Client: The target is an antitermination protein from Aeromonas. Its sequence: MAQCSKLAPKYVGAIKDRGQGMALKAIAALAVQYYCRTVDTPGAACHPQFCHGRGVIRDLELSRLHGKAVDKVCPRCNGTGLRPIPGTQVRRAIEPLLGSLNRGEWERQWYPFYQAVLAWCHVQESEVAAFYRLVTQD

My starting design is a 66-residue minibinder: MLKKFLKKVDFRDVMILYLSVELNEEFGVHLPSDNFFGSYKFIEKNKDKFEEFLKAFKKHKKKKEE

Structure prediction before any mutation:
């Protein structure tokens, strides 16, 4: 899946008006923007009450059992260190561009497209990482 | 050269740049530059080296897909 724009017809079909075209661009941009967050991005780090951006928390039971520090994956962020982005935040961002956006259209077309762009980002990162290592190895 | 330059660059910045370029090429939109925490200015100063990397990477991807 080399080109992100080729995802759109599979999920949202042919673009029928300017609002749909703008929404397509906006949701793709949001997906990439959210994918590019780090713990230093304002408001992105997982809550201080959980891992505070670390992705892990102390497993008190196993630490006591083993007599040493043992960590477990943060249950709030699932190891990312980042606060989750609710789907409703994305929906609210594009809905004005569409004029209206019913639950079916959101659940079966637009949100799956948003998720597909995120998956595309993961693939691209993996491919860039592999090539980066190839170019920088001795 | 490119190898020495890339060893001094955080991989995350390279990935963000690539995704930003692809988003612009495919959809005509830009990621906000303010969200790169200063990396955008570094990339701008070294644009020729990053463009060289991106061209090489795209060529590499094209060969793998063939």
């Amino acid at each position: 899946m080399a080109q992100c724009s080729k995802l759109a017809p599979k999920y949202v079909g042919a673009i029928k008006d300017r609002g749909q075209g703008m929404a397509l661009k906006a949701i793709a941009a949001l997906a990439v923007q959210y994918y590019c967050r780090t713990v230093d991005t304002p408001g992105a780090a997982c809550h201080p009450q959980f891992c505070h951006g670390r992705g892990v928390i102390r497993d008190l039971e196993l630490s006591r059992l083993h007599g040493k520090a043992v960590d477990k994956v943060c249950p709030r962020c699932n190891g990312t260190g980042l606060r989750p982005i609710p789907g409703t935040q994305v929906r609210r961002a594009i809905e004005p561009l569409l004029g209206s956006l019913n639950r079916g259209e959101w659940e079966r077309q637009w949100y799956p497209f948003y998720q597909a762009v995120l998956a595309w980002c993961h693939v691209q990162e993996s491919e860039v990482a592999a090539f980066y290592r190839l170019v920088t190895q001795d | 050269m490119l190898k020495k330059f890339l060893k001094k660059v955080d991989f995350r910045d390279v990935m963000i740049l690539y995704l930003s370029v692809e988003l612009n090429e495919e959809f005509g939109v830009h990621l906000p530059s303010d969200n790169f925490f200063g990396s955008y200015k570094f990339i701008e100063k070294n644009k020729d080296k990053f463009e060289e990397f991106l061209k090489a990477f795209k060529k590499h991807k094209k060969k793998k897909e063939e």

What is the site like?

Consultant: It is mostly helical, spanning target Leu24 to Cys36 and Trp120 to Thr136, with nearby loops and the N-terminus. Every structure and binding outcome here is computed, not measured.

Client: Is Leu31Ile with Phe37Glu bad news for binding?

Consultant: Yes, it is predicted to be bad news. Both sit in a binder loop. Ile31 keeps leucine's contacts with target Val32 and Gln33, but Glu37 loses the ring's contact with target Asp40. Like charges may repel, though neither change is isolated.

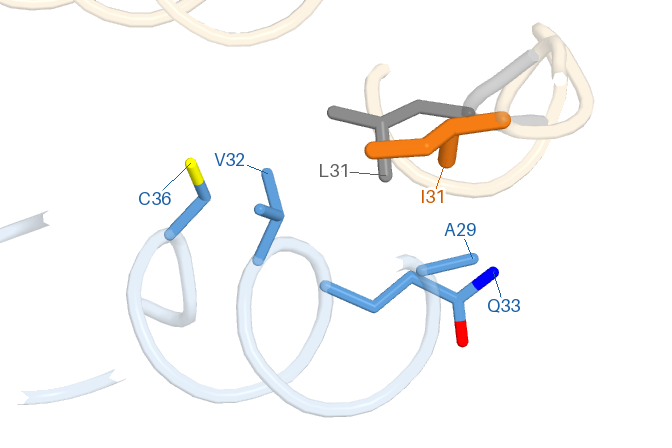
Leu31Ile near target Val32 and Gln33, with old side chains gray, new ones orange and target residues blue. Only one of the repeated predictions is pictured each time, with dashes for its possible hydrogen bonds; the text goes by what most predictions agree on, which may be fewer bonds.

Client: What happens with Phe37Val alone?

Consultant: Binding likely stays put. Valine also lets go of target Asp40, so that contact seems dispensable. The starting design remains the current lead.

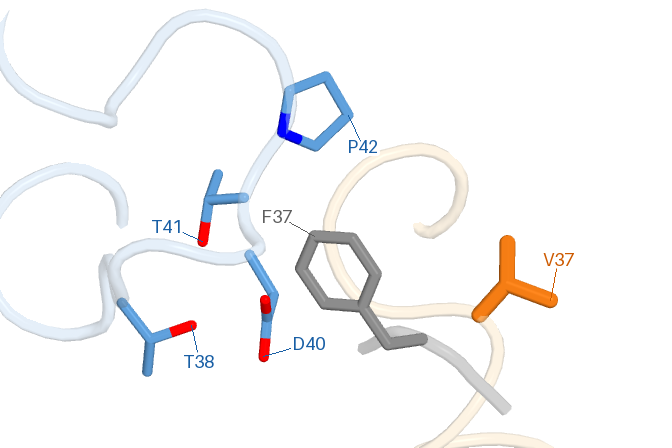
Phe37Val near target Asp40 and Thr41.

Client: What is the expected effect of Ile16Met with Leu19Phe?

Consultant: Essentially none is expected. In the binder's second helix, Met16 still meets target Cys36. Phe19 keeps leucine's contacts with target Tyr35, Trp120, Cys121 and Gln124, adding Val32 and Cys36. Binder Arg12 loses backbone hydrogen bonds to the target, perhaps offsetting the extra packing.

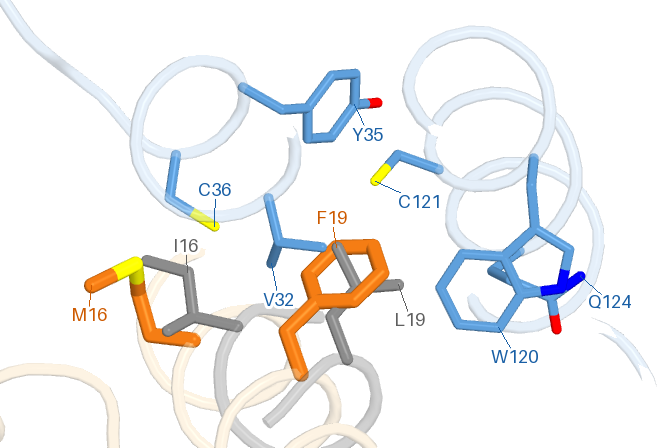
Leu19Phe and Ile16Met near target Tyr35, Cys36 and Trp120.

Client: Tyr18Glu with Leu23Phe: gain, loss, or wash?

Consultant: A predicted loss. In the same helix, Glu18 retains target Val128 but gives up tyrosine's hydrogen bond and packing with Gln124. Phe23 keeps target Ala28 and Ala29 but loses Val32, perhaps fitting poorly against those small residues. Either change could be responsible.

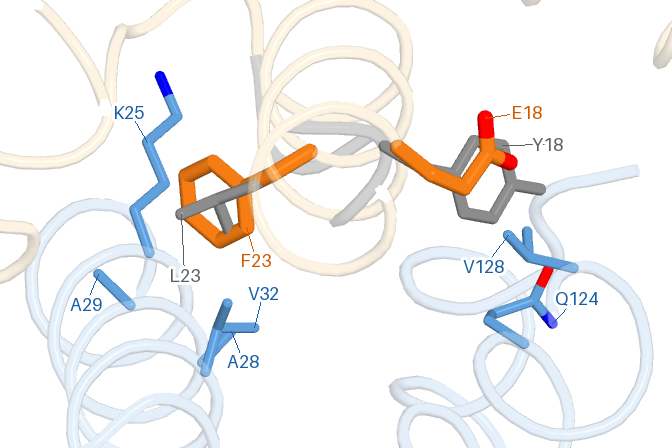
Leu23Phe and Tyr18Glu near target Ala28, Val32 and Gln124.

Client: Summarise the binding consequence of Leu31Phe.

Consultant: Reduced binding is predicted. The ring adds target Cys36 to Val32 and Gln33, yet binder Arg12 loses its hydrogen bond to the target's Arg37 backbone. The contacts give no clear explanation, though this loop position may be sensitive to shape.

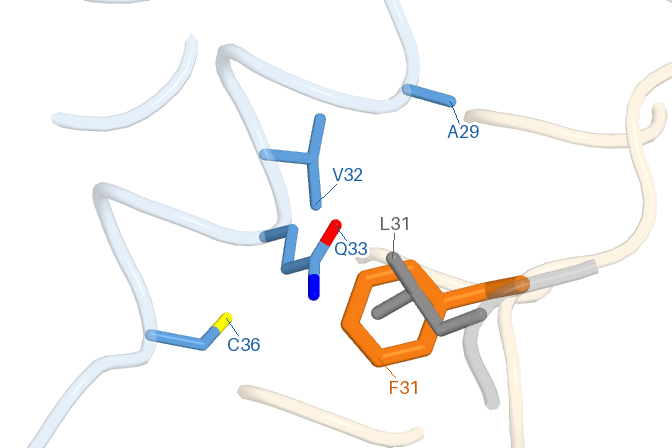
Leu31Phe near target Val32, Gln33 and Cys36.

Client: Is His60Phe likely to make the binder stickier?

Consultant: Yes, likely stickier. In the binder's fourth helix, histidine touches only target Phe131, whereas phenylalanine also reaches Ala130 and Leu134. A nonpolar ring probably covers this greasy patch better. This becomes the current lead.

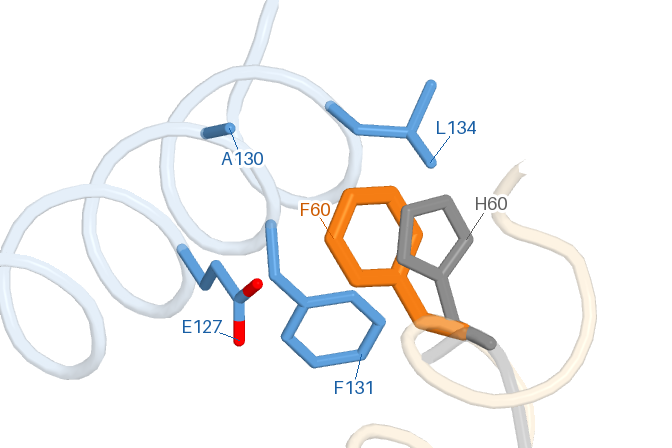
His60Phe near target Ala130, Phe131 and Leu134.

Client: Is Lys61Asn bad news?

Consultant: Yes, according to the prediction. Next along that helix, lysine donates a hydrogen bond to target Gln124. Asparagine loses it and only grazes target Glu127, suggesting that length and positive charge suit this polar spot.

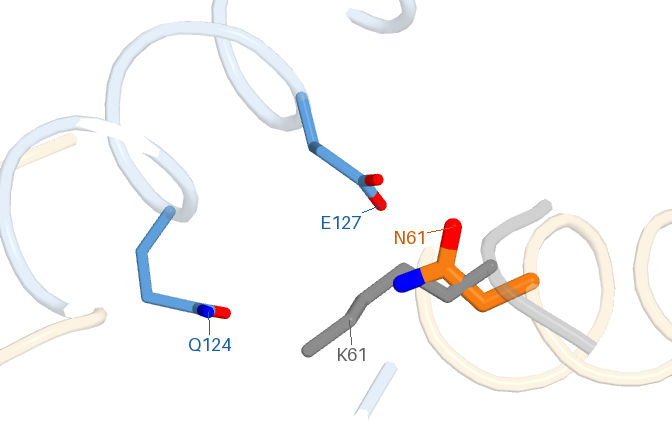
Lys61Asn near target Gln124 and Glu127.

Client: What happens with Leu19Val and Phe60His?

Consultant: Binding likely falls sharply. The shorter Val19 gains target Val32 but loses Tyr35, Cys36 and Cys121, while His60 surrenders target Ala130 and Leu134. The reversal undoes the earlier gain, and a poorly filled space at binder position 19 probably compounds it.

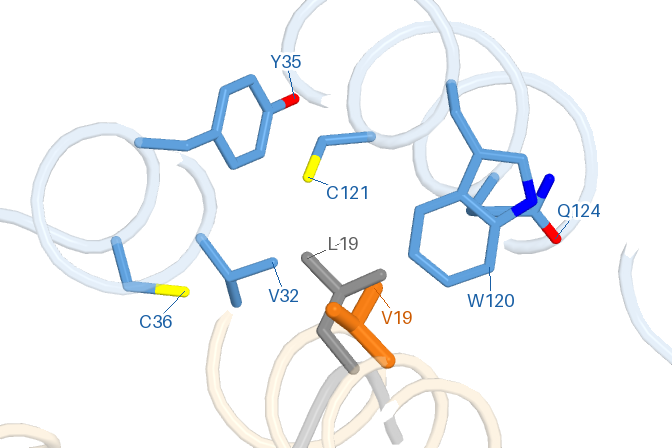
Leu19Val near target Tyr35, Trp120 and Cys121.

Client: What should I expect from Tyr18Phe with Leu19Met?

Consultant: Expect diminished binding. Phe18 preserves tyrosine's packing against target Gln124 and Val128, but Met19 loses target Tyr35 and Trp120. Flexible methionine may fill that space less snugly, although the missing hydroxyl could also matter.

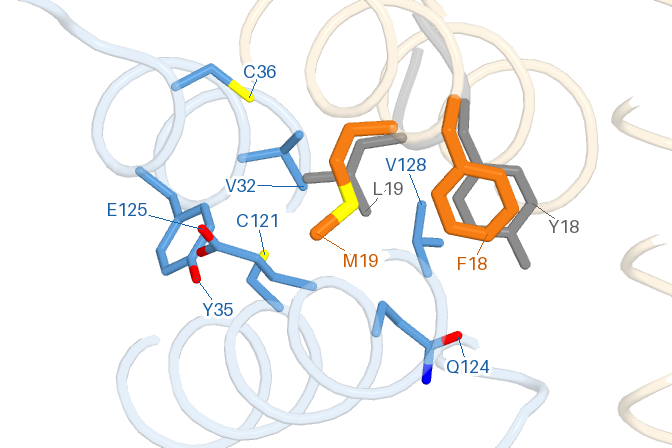
Leu19Met and Tyr18Phe near target Tyr35, Gln124 and Val128.

Client: Phe57His: gain, loss, or wash?

Consultant: A predicted wash. In the binder's fourth helix, histidine drops target Glu127 but still lies against Val128 and Phe131, which apparently suffices.

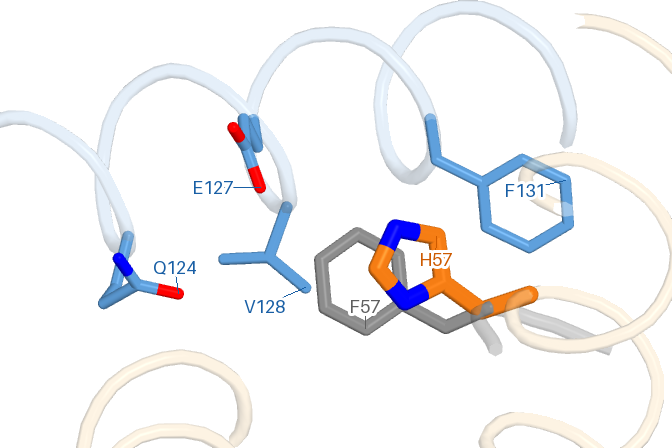
Phe57His near target Glu127, Val128 and Phe131.

Client: Summarise the consequence of Phe27Arg with Glu66Asp.

Consultant: Greatly reduced binding is predicted. Phe27, ending the binder's second helix, nestles among target Cys4, Ser5, Leu24, Lys25 and Ala28, while arginine finds no lasting contact. The binder's terminal residue stays off the target either way, so replacing a hydrophobic anchor with a charge is the likelier cause.

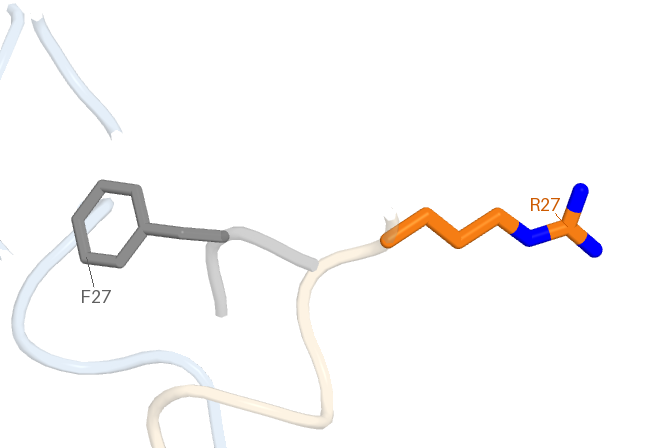
Phe27Arg, with the old binder laid onto the new pose and no target residue close enough to draw.

Client: Is Glu26Asn with Val29Trp likely to be stickier?

Consultant: No, likely far less sticky. Binder Glu26, in the second helix, hydrogen-bonds to the target's Cys4 backbone and to Ser5; asparagine trades that network for the backbone of target Met1. In the following loop, Trp29 adds target Leu24 to valine's Lys25 contact. Lost hydrogen bonds or added bulk could be to blame.

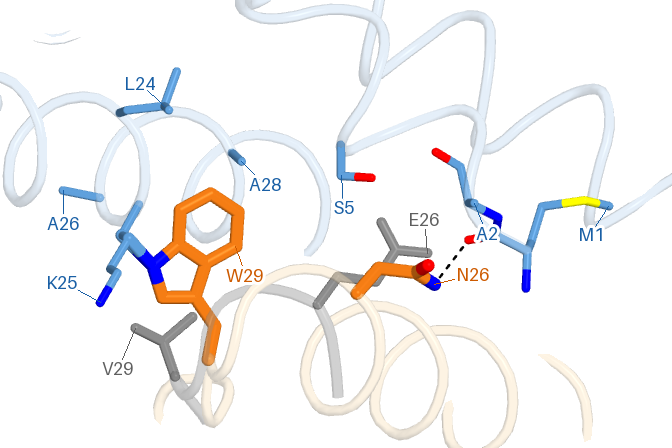
Glu26Asn and Val29Trp near target Met1, Ser5, Leu24 and Lys25.

Client: Is Phe57Met bad news?

Consultant: No, it is predicted to be neither good nor bad. Methionine keeps the ring's contacts with target Glu127, Val128 and Phe131, so this position apparently need not be aromatic.

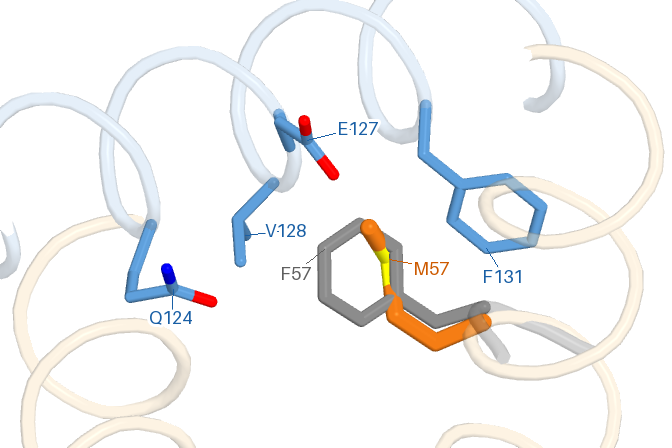
Phe57Met near target Glu127, Val128 and Phe131.

Client: What happens with Val9Ser and Phe60Trp?

Consultant: Binding likely holds steady. Trp60 covers target Ala130, Phe131 and Leu134, as phenylalanine does. Ser9, in the binder's first loop, loses valine's backbone hydrogen bond to target Tyr132, but binder Lys7 forms one, perhaps compensating. The current lead keeps Val9 and Phe60.

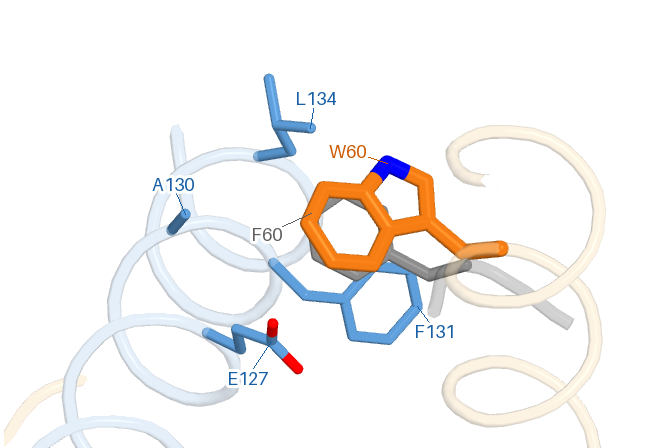
Phe60Trp near target Ala130, Phe131 and Leu134.

Client: What is the expected effect of Leu6Arg?

Consultant: It is expected to diminish binding. In the binder's first helix, leucine rests against target Tyr132 and Val135, with a backbone hydrogen bond to Tyr132. Arginine touches only target Thr136, probably because its charge suits that hydrophobic surface poorly.

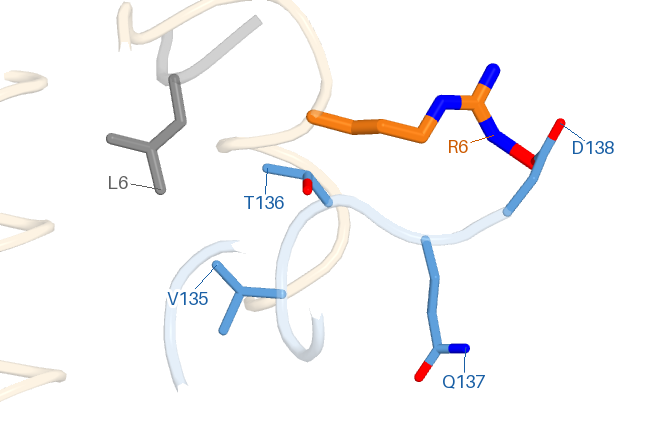
Leu6Arg near target Val135 and Thr136, with the old binder laid onto the new pose.

Client: Lys64Leu with Glu65His: gain, loss, or wash?

Consultant: A predicted gain. Neither original residue, at the end of the binder's fourth helix, holds the target. Now Leu64 leans against target Glu127 and His65 hydrogen-bonds to it. Removing a negative charge near that glutamate may also help. Credit cannot be divided, and both changes enter the current lead.

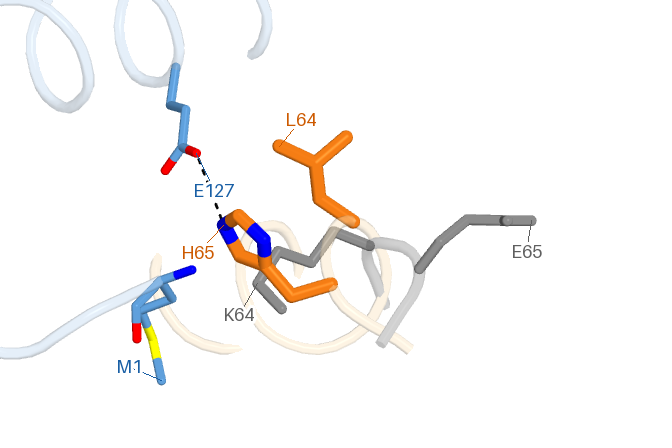
Lys64Leu and Glu65His near target Glu127 and Met1.

Client: Summarise the consequence of Ser33Gly.

Consultant: Unaltered binding is predicted. This binder loop position has no persistent target contact as serine or glycine, so there is presumably little to lose.

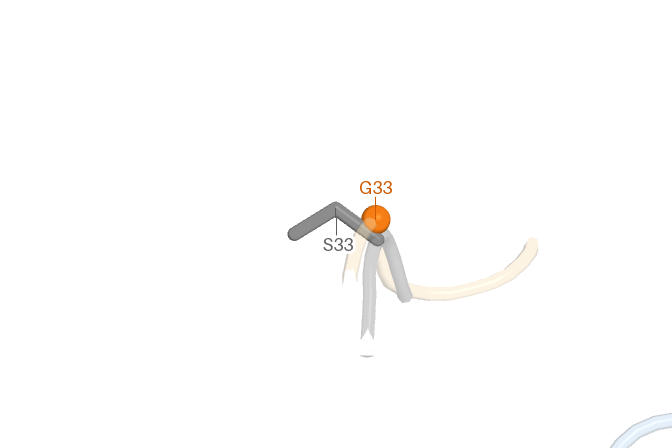
Ser33Gly, with no target residue close enough to draw.

Client: Is Phe11Tyr with Glu66Gln likely to be stickier?

Consultant: No, likely unchanged. Early in the binder's second helix, Tyr11 keeps target Glu125, Ala129 and Tyr132, gaining a hydrogen bond to Glu125 but losing Val128, possibly an even trade. The binder's terminal residue remains unengaged.

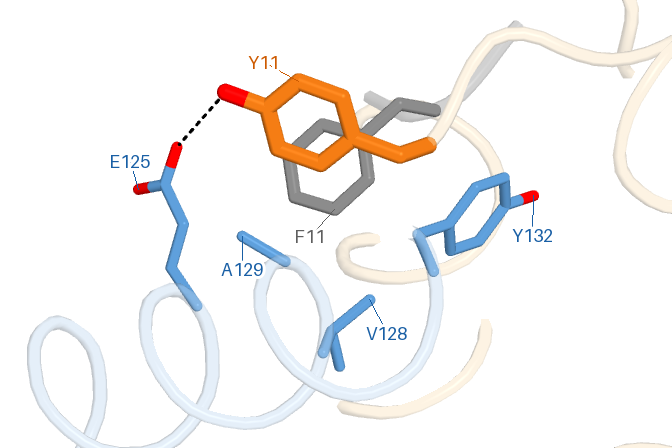
Phe11Tyr near target Glu125, Val128, Ala129 and Tyr132.

Client: Is Leu6Val with Met15Asn bad news?

Consultant: Yes, it is predicted to be very bad news. Val6 keeps target Tyr132 and Val135, adding Thr136 and a backbone hydrogen bond to Tyr132. Asn15, in the binder's second helix, retains target Glu125 but loses Tyr35. That points to the short, polar asparagine, though it is not tested alone.

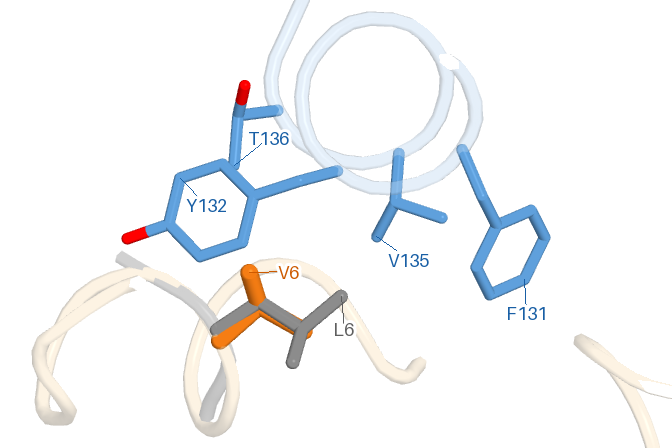
Leu6Val near target Tyr132, Val135 and Thr136.

Client: Which design comes out best overall?

Consultant: The one carrying His60Phe, Lys64Leu and Glu65His, with a confidently modelled interface and better predicted binding than the start: MLKKFLKKVDFRDVMILYLSVELNEEFGVHLPSDNFFGSYKFIEKNKDKFEEFLKAFKKFKKKLHE

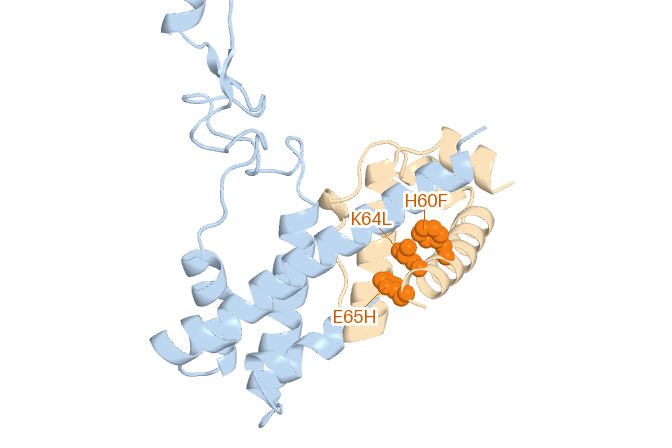
The final complex, target pale blue and binder pale orange, with side chains that differ from the start as orange spheres.

Client: What does this target want from a binder?

Consultant: The predictions favor hydrophobic packing edged by polar contacts. They favor binder Phe27 against target Leu24 and Ala28, leucine or possibly phenylalanine at binder position 19 against target Tyr35 and Trp120, and Met15 beside target Tyr35. Binder position 6 suits a nonpolar side chain against target Tyr132 and Val135, and position 60 a large hydrophobic ring over target Phe131 and Leu134.

Among polar contacts, they favor binder Glu26 at target Ser5, binder Lys61 at target Gln124, and the binder's Leu64 and His65 pair at target Glu127. Binder positions 33 and 57 tolerate the changes tried, and 37 accepts valine.

They disfavor arginine at binder positions 6 and 27, phenylalanine at 31 and asparagine at 61. On evidence from paired changes, the Phe27Arg result among them, they also argue against valine or methionine at 19 and asparagine at 15 or 26.